# Changing a minibinder against a pyridoxamine 5'-phosphate oxidase family protein

The target is a pyridoxamine 5'-phosphate oxidase family protein from Microbacteriaceae, or possibly one domain of it.

Target sequence: MSQIEWTPQGPVIELSELSCWHLLKEASFGRLAVTVDGRPDVFPIDFVVEERTILFRTAEGTKLRALEADPHVALESDERSAEAAWSVVLIGEAAPDRRERDPIRAARSPLPEWIPIADHTYVRITPTSVRGRSFQRHLTKAGRPTA

Starting minibinder: SNMTEEEFYENGQEIAQEFAAMEANSPKAQKNAKKIMSQLEKLFKAGDMDPKKVRKIFKKYLKGSPIAEFYFGVAVDVIEEYMQ

Predicted structure:
């Protein structure tokens, strides 16, 4: 007896690390998963890609203390259109960036220029893995689940 | 470019293989990937990996395809990384 397995949308292509970094660089927004008292928490971040690391800034002391207690993080970013979708997950470790007050680095931040930079702590995520997938939404003949 | 020959072929092969996969590994896509790589090799050996010239090569084979624009962007990222 044959069984039909549903795939989410059609062919799934594993993206190279090069493509993952390009996608992250273009997206500059995602969700950061952290550990707070042994439990997962997720919050949105605006970020920039710098030399195969992620840089973001935050004014919130609670997030900074959580990262000091457990620096292991995951960043997810994705985009969807009618024809295709992609998702990138970066695993890494977050730490305060010692160069946080460099005006050139501040100018590359996704935050608007009028927000006071001195009120923020820059955090750098050093990746241990980056993985991504691309999904086609329109299948032709074989392999027919659609989402 | 400060890219070594080994790095050029490694990055280029990875980009070309992924480009072909995004085009369903059709014989046409594989042929186009080989042609793009051959033209990029000429620029690399001439020391002339200028993003404008790289764009011309991708545009020649893919004429405004979103896939072409994406992999042109990936190639530019690699070039810029090695120019730092």
């Amino acid at each position: 007896m044959s069984q039909i397995e549903w795939t989410p949308q059609g062919p799934v292509i594993e993206l190279s690390e090069l493509s993952c970094w390009h996608l992250l660089k273009e997206a500059s927004f995602g969700r950061l998963a952290v550990t707070v008292d042994g439990r997962p928490d997720v919050f949105p971040i605006d970020f920039v890609v710098e030399e195969r690391t992620i840089l973001f800034r935050t004014a919130e002391g609670t997030k900074l203390r959580a990262l000091e207690a457990d620096p292991h993080v995951a960043l997810e970013s994705d985009e969807r259109s009618a024809e295709a979708a992609w998702s990138v997950v970066l695993i890494g470790e977050a730490a305060p960036d010692r160069r946080e007050r460099d005006p050139i680095r501040a100018a590359r931040s996704p935050l608007p220029e009028w927000i006071p930079i001195a009120d923020h702590t820059y955090v750098r995520i050093t990746p241990t893995s980056v993985r991504g997938r691309s999904f086609q939404r329109h299948l032709t003949k074989a392999g027919r689940p659609t989402a | 470019s400060n890219m070594t020959e080994e790095e050029f072929y490694e990055n280029g092969q990875e980009i070309a293989q992924e480009f072909a996969a995004m085009e369903a590994n059709s014989p046409k896509a594989q042929k186009n990937a080989k042609k793009i790589m051959s033209q990029l090799e000429k620029l690399f050996k001439a020391g002339d990996m200028d993003p404008k010239k790289v764009r011309k090569i991708f545009k020649k084979y893919l004429k405004g395809s979103p896939i072409a624009e994406f992999y042109f962007g990936v190639a530019v990222d690699v070039i810029e990384e090695y120019m730092q």

All structures and effects on binding described here are computational predictions, not measurements.

## Step 1: Leucine in place of Phe70, valine in place of Glu81

In the binder's fourth helix, Phe70 rests against target Ser19, His22 and Leu23, while Glu81 forms a salt bridge with target Arg52. The two changes are predicted to destabilize the complex greatly, and the starting design remains the incumbent. No reliable binding geometry emerges; losing a broad ring and a charge pair together is a plausible cause.

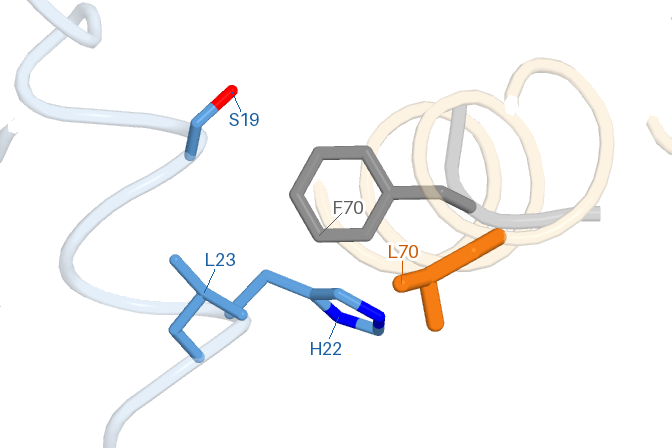
Leucine in place of Phe70, overlaid on the earlier pose near target Ser19, His22 and Leu23, with the old side chain gray, the new one orange and target residues blue. The close-ups each come from a single predicted structure, whose polar contacts are dashed; only those that persist from model to model count as bonds in the text.

## Step 2: Arginine in place of Glu14, lysine in place of Glu18, tyrosine in place of Met22

All three lie in the binder's first helix. Glu14 touches target Ser16, and Met22 meets target Ile13 and Ser134. Glu18 lies against target Leu15 and hydrogen-bonds to Ser19 and to both the backbone and side chain of Ser16. Predicted affinity decreases sharply, and the binder's placement becomes uncertain. Lysine cannot accept hydrogen bonds as glutamate does, though the other changes may also contribute.

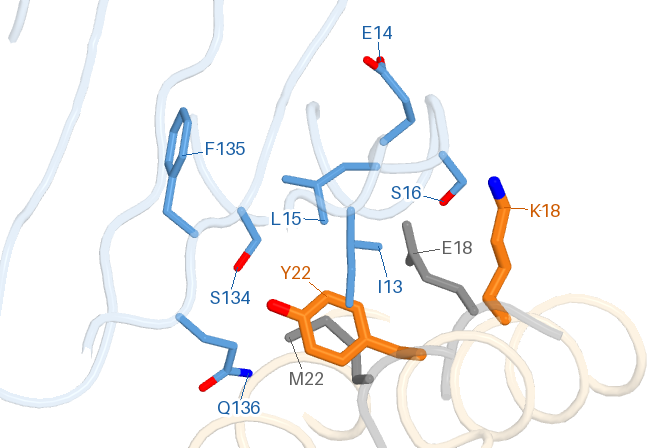
Tyrosine in place of Met22 and lysine in place of Glu18, overlaid near target Ile13, Ser16 and Ser134.

## Step 3: Isoleucine in place of Met22, methionine in place of Phe70 and Glu80

Binder Met22 and Phe70 provide packing from separate helices, and Glu80 pairs with target Lys25. The combination is computed to be highly unfavorable. Without a dependable model, the cause is open, but flexible methionine may substitute poorly for a flat ring.

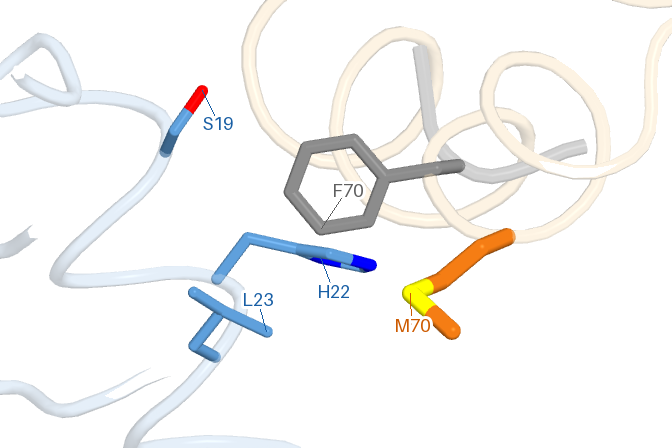
Methionine in place of Phe70, overlaid near target Ser19, His22 and Leu23.

## Step 4: Lysine in place of Ile15, aspartate in place of Glu18, isoleucine in place of Gln84

Binder Ile15 contacts target Leu18, Glu18 bonds to the two target serines, and the terminal Gln84 grazes target Glu51. The variant underperforms badly in silico and has no settled pose. Aspartate keeps the charge but may be too short, while lysine brings a charge beside a hydrophobic residue.

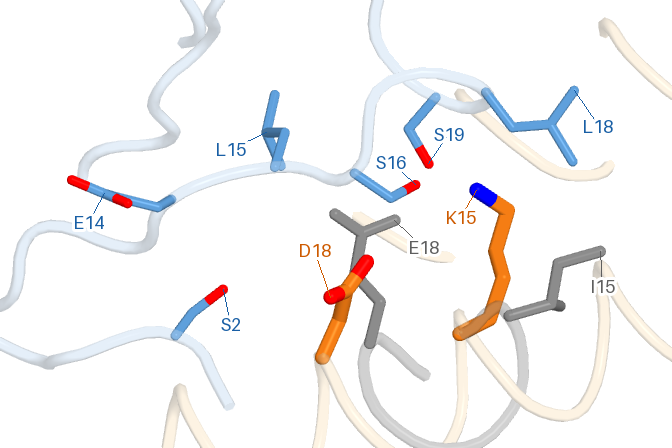
Aspartate in place of Glu18 and lysine in place of Ile15, near target Ser16, Leu18 and Ser19.

## Step 5: Arginine in place of Glu18, aspartate in place of Phe70

Binder Glu18 and Phe70 both contact target Ser19, one through hydrogen bonding and one through packing. A large decrease in affinity is predicted. The arrangement is unresolved, perhaps because one change reverses a charge and the other puts an acid beside target Leu23.

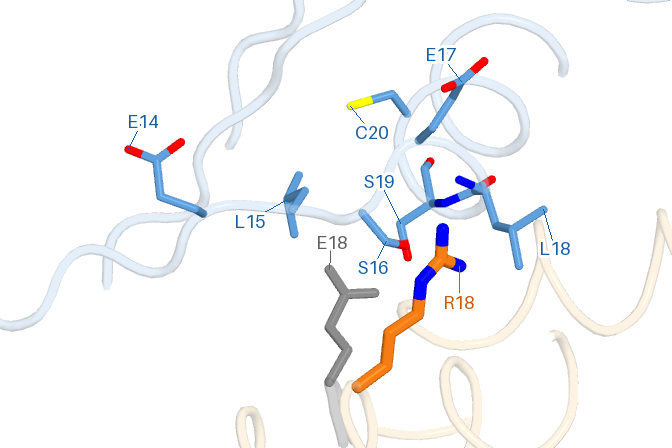
Arginine in place of Glu18, overlaid near target Leu15, Ser16 and Ser19.

## Step 6: Methionine in place of Glu18, threonine in place of Val74

Binder Val74 sits against target Leu18 and His22, close to the serines that Glu18 engages. This pair is computed to be very unfavorable, with no trustworthy pose. Methionine lacks the carboxylate, and threonine adds polarity to a nonpolar contact; either could be costly.

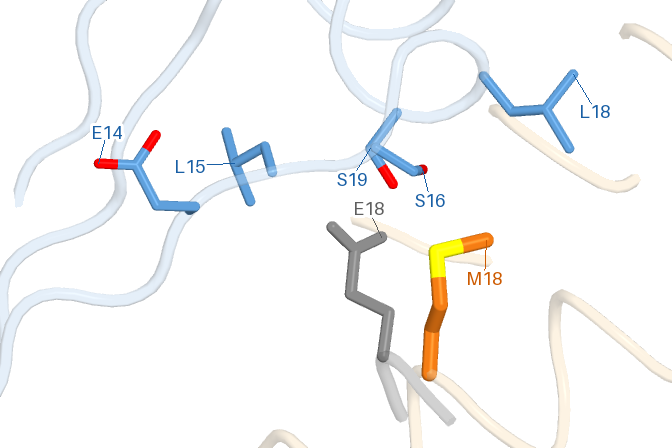
Methionine in place of Glu18, overlaid near target Leu15, Ser16 and Ser19.

## Step 7: Threonine in place of Glu14, valine in place of Met22

Binder Glu14 touches target Ser16, and Met22 reaches target Ile13 and Ser134. These changes are predicted to stabilize the complex, and the variant becomes the incumbent.

Thr14 meets target Leu18. Val22 contacts target Ile13 and Trp86, and its backbone hydrogen-bonds to Gln136. Binder Ala21 gains contact with target Ile13, and Val74 with target Ser19, although Glu80 loses its salt bridge. Shorter side chains may let the first helix settle closer, but neither change can be credited alone.

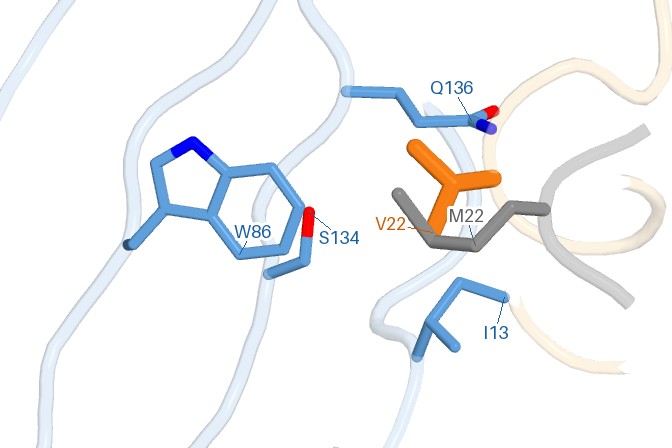
Valine in place of Met22, near target Ile13, Trp86, Ser134 and Gln136.

## Step 8: Methionine in place of Glu18, threonine in place of Glu23, arginine in place of Ser65

Binder Glu18 holds its serine bonds. In the binder's loops, Glu23 brushes target Gln136 and Ser65 has no consistent partner. Predicted affinity falls steeply, and the pose is uncertain. Since the loop residues offer little contact, losing Glu18 is the likeliest cause.

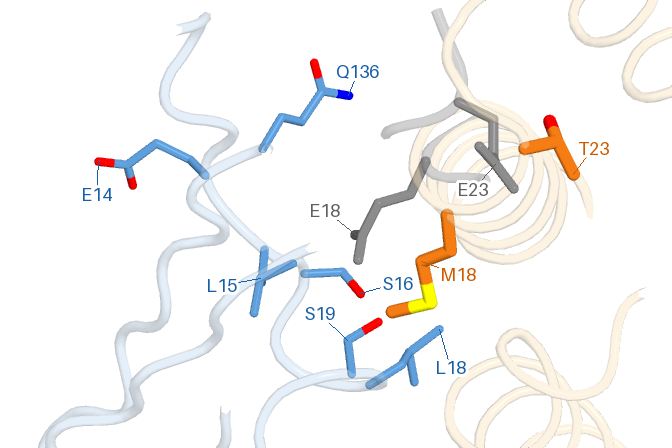
Methionine in place of Glu18 and threonine in place of Glu23, overlaid near target Ser16, Ser19 and Gln136.

## Step 9: Leucine in place of Glu23, tyrosine in place of Phe70

Binder Glu23 only skims target Gln136, whereas Phe70 now contacts target Trp86 as well as Ser19, His22 and Leu23. In silico, the variant underperforms the incumbent by a wide margin.

Leu23 of the binder remains peripheral. Tyr70 keeps the ring's partners and hydrogen-bonds to the backbone of target Ser19. Binder Pro66 gains target Ser81, and Ile67 gains target Ala84 and Trp86. These added contacts do not explain the outcome.

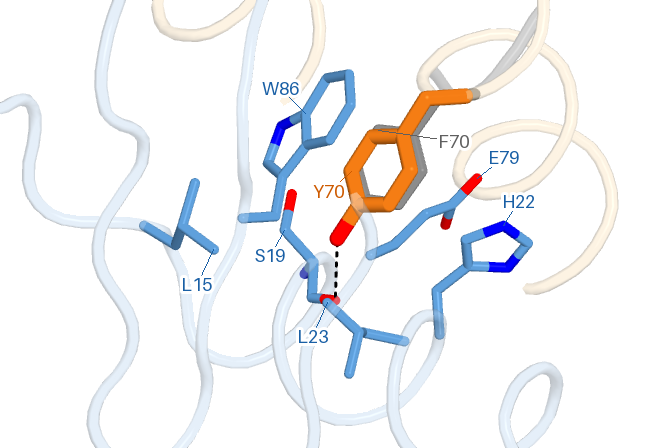
Tyrosine in place of Phe70, near target Ser19, His22, Leu23 and Trp86.

## Step 10: Arginine in place of Glu18, tyrosine in place of Asn25 and Phe70

Binder Glu18 and Phe70 make extensive contacts, while loop residue Asn25 grazes target His138. Strong destabilization of the complex is predicted, without a credible pose. Tyr70 retains a pose in step 9, so suspicion for that loss falls on Arg18 or Tyr25.

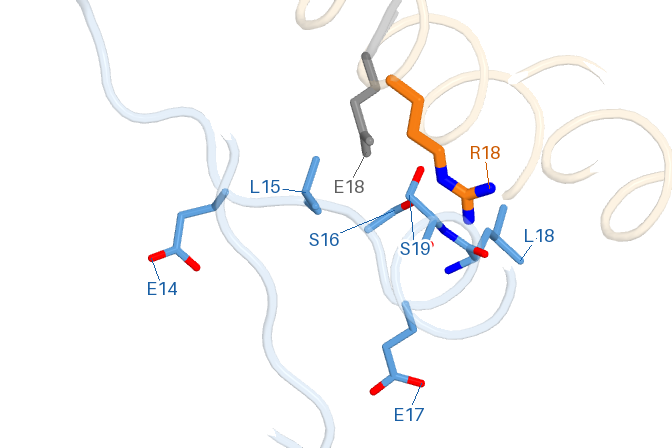
Arginine in place of Glu18, overlaid near target Ser16, Glu17 and Ser19.

## Step 11: Tyrosine in place of Glu23, lysine in place of Gly73, asparagine in place of Asp77

Binder Glu23 and Gly73 lightly touch target Gln136 and His22, respectively. Asp77 hydrogen-bonds to that histidine and forms a salt bridge with target Lys25. The set is computed to be strongly unfavorable.

Tyr23 stays marginal, Lys73 finds no steady partner, and Asn77 only rests against His22. Binder Glu81 also loses target Arg52, and Val74 loses target Ser19. Losing both salt bridges probably matters.

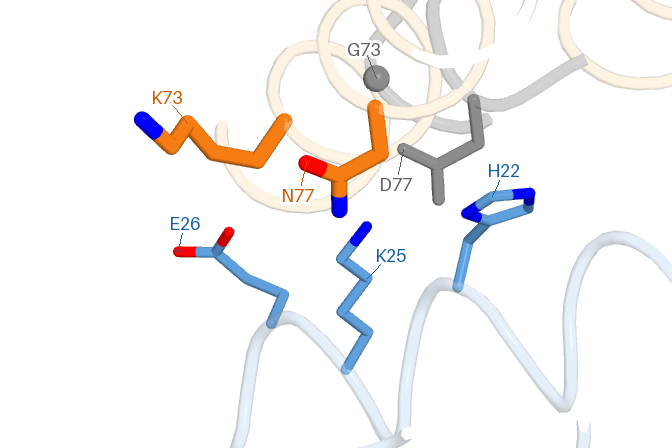
Asparagine in place of Asp77 and lysine in place of Gly73, near target His22, Lys25 and Glu26.

## Step 12: Alanine in place of Glu23, threonine in place of Ser65, lysine in place of Pro66

Binder Glu23 and Ser65 make little or no contact, and Pro66, early in the fourth helix, touches target Glu83. Predicted affinity increases, and this design is carried forward as the incumbent.

Ala23 has no steady contact, and Thr65 grazes Glu83. Lys66 lies against target Ser81 and Glu83 and forms a backbone hydrogen bond to the latter. Binder Asn25 now bonds to target Gln136, and Ile67 meets target Ala84 and Trp86. Unlike proline, lysine has a backbone NH to donate, which may help, although the three changes are not separated.

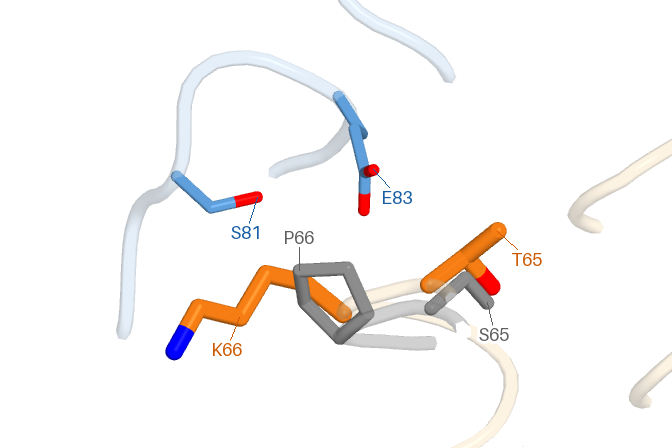
Lysine in place of Pro66 and threonine in place of Ser65, near target Ser81 and Glu83.

## Step 13: Glutamine in place of Glu18, alanine in place of Val22, aspartate in place of Asn25

In this incumbent, Glu18 bonds to both target serines, Val22 contacts target Ile13 and Ser134, and Asn25 bonds to target Gln136. The changes are predicted to destabilize the complex severely.

Gln18 keeps only the hydrogen bond to the Ser16 backbone, Ala22 scarcely reaches Ile13, and Asp25 loses the Gln136 bond. Binder Ala21, Lys66 and Ile67 also shed contacts. Several modest losses seem to accumulate.

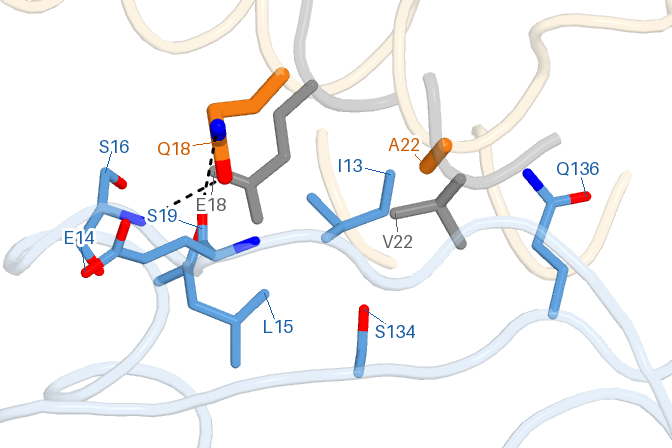
Glutamine in place of Glu18 and alanine in place of Val22, near target Ile13, Ser16 and Ser19.

## Step 14: Asparagine in place of Glu18, methionine in place of Val74, isoleucine in place of Glu81

Binder Glu18 engages the target serines, Val74 meets target Leu18, Ser19 and His22, and Glu81 pairs with target Arg52. Computed affinity decreases greatly, leaving the pose in doubt. Two interacting carboxylates disappear, and methionine may crowd the valine site.

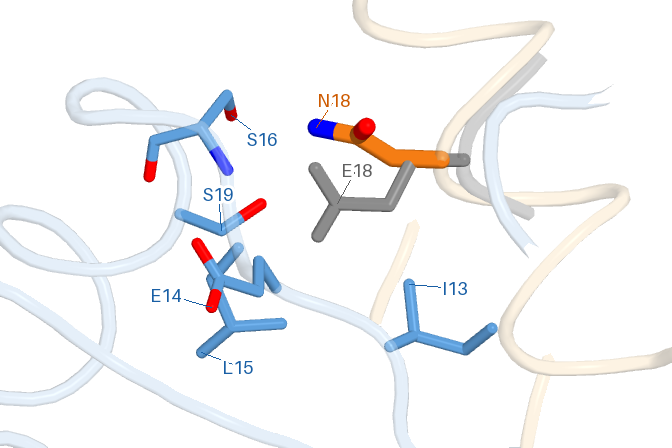
Asparagine in place of Glu18, overlaid near target Leu15, Ser16 and Ser19.

## Step 15: Isoleucine in place of Phe70, asparagine in place of Asp77, glutamate in place of Val78

These binder residues line the target helix: Phe70 near Leu23, Asp77 at His22 and Lys25, and Val78 at Leu18. The variant heavily underperforms in silico.

Ile70 only brushes His22 and Leu23, and binder Ile67 loses target Trp86. Asn77 bonds to His22 but lacks the salt bridge, while Glu78 sets a charge against Leu18. Poorer packing and charge matching probably both contribute.

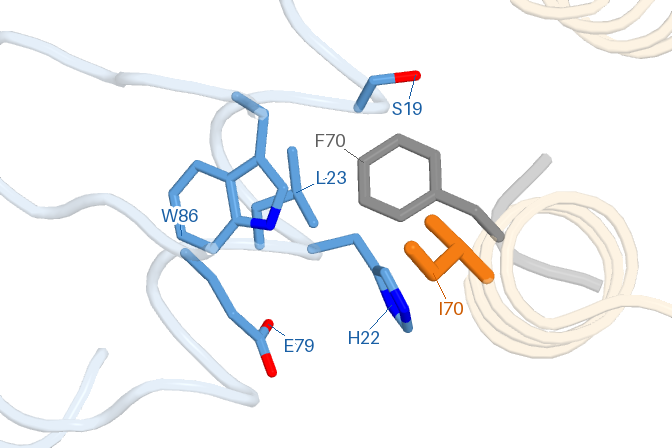
Isoleucine in place of Phe70, near target Ser19, His22, Leu23 and Trp86.

## Step 16: Serine in place of Thr14, tyrosine in place of Glu18

Binder Thr14 now only skims target Ser16 and Leu18, while Glu18 retains its hydrogen bonds. The pair is computed to be deeply unfavorable, and no clear pose results. A bulky ring displacing the carboxylate seems a likelier cause than one lost methyl group.

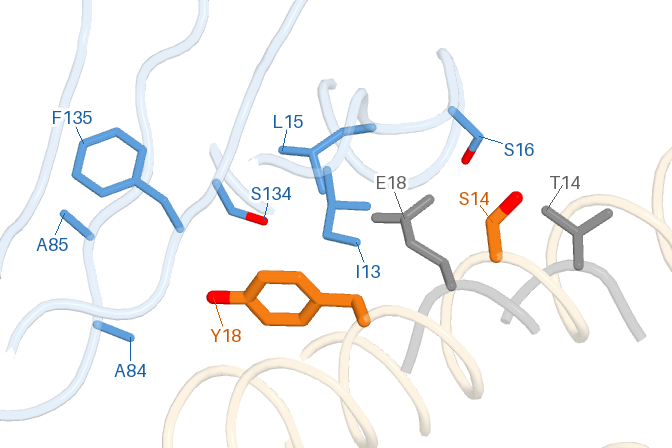
Tyrosine in place of Glu18 and serine in place of Thr14, near target Ile13, Leu15 and Ser16.

## Step 17: Threonine in place of Phe70, serine in place of Val74

Together, binder Phe70 and Val74 cover target Leu18, Ser19, His22, Leu23 and Trp86. Predicted affinity drops far below the incumbent's.

Both new residues contact only His22, with Ser74 adding a hydrogen bond. Binder Asn25, Lys66 and Ile67 lose contacts too. One polar bond apparently cannot replace so much nonpolar surface.

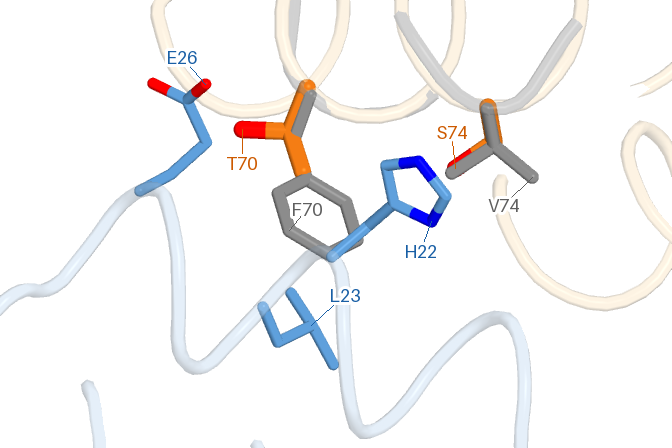
Threonine in place of Phe70 and serine in place of Val74, with the old binder overlaid on the new pose near target His22, Leu23 and Glu26.

## Step 18: Tyrosine in place of Glu18, asparagine in place of Phe70

Binder Glu18 supplies the serine hydrogen bonds, and Phe70 spans the target helix and Trp86. Replacing both is predicted to destabilize the complex greatly. The pose is unreliable, plausibly because each binder helix loses a major contact.

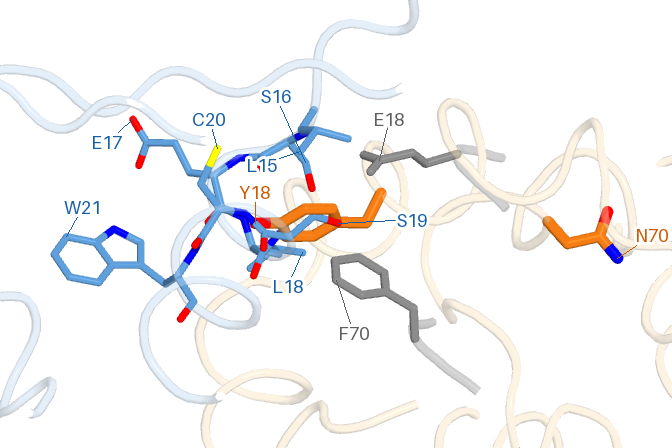
Asparagine in place of Phe70 and tyrosine in place of Glu18, overlaid near target Leu15, Ser16 and Ser19.

## The final design and what the predictions favor

The step 12 design is the best overall, carrying Thr14, Val22, Ala23, Thr65 and Lys66. It far outperforms the starting design in silico, and its interface is modelled with confidence.

Final minibinder: SNMTEEEFYENGQTIAQEFAAVAANSPKAQKNAKKIMSQLEKLFKAGDMDPKKVRKIFKKYLKGTKIAEFYFGVAVDVIEEYMQ

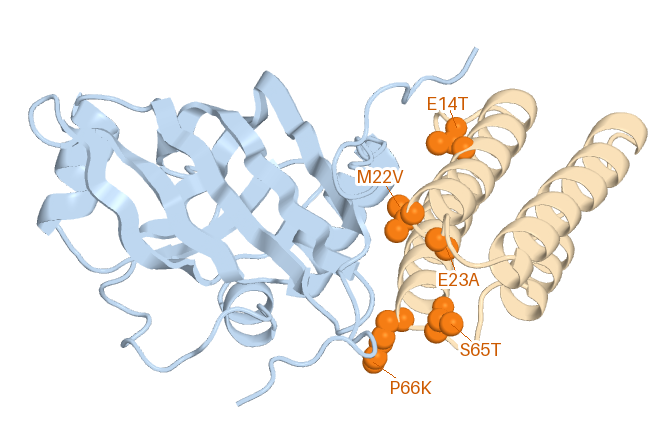
The final complex, with the target pale blue, the binder pale orange and side chains that differ from the start as orange spheres.

The predictions favor glutamate at binder position 18, with the reach and charge to engage target Ser16 and Ser19, and phenylalanine at 70, against target Ser19, His22, Leu23 and Trp86. Every variant replacing either fares much worse, although each carries other changes too.

Around these, the models favor compact hydrophobic residues: Val22 at target Ile13, and Val74 and Val78 at target Leu18. Acids at binder positions 77 and 81 complement target Lys25 and Arg52, whereas the Glu80 salt bridge appears dispensable. Binder Lys66 and Ile67 add packing and backbone hydrogen bonds at target Glu83, and Asn25 bonds to target Gln136.

The predictions argue against removing the acids at 18, 77 and 81, or making the hydrophobic contacts smaller and more polar. The computed gains come from changes around this core that leave its side chains in place.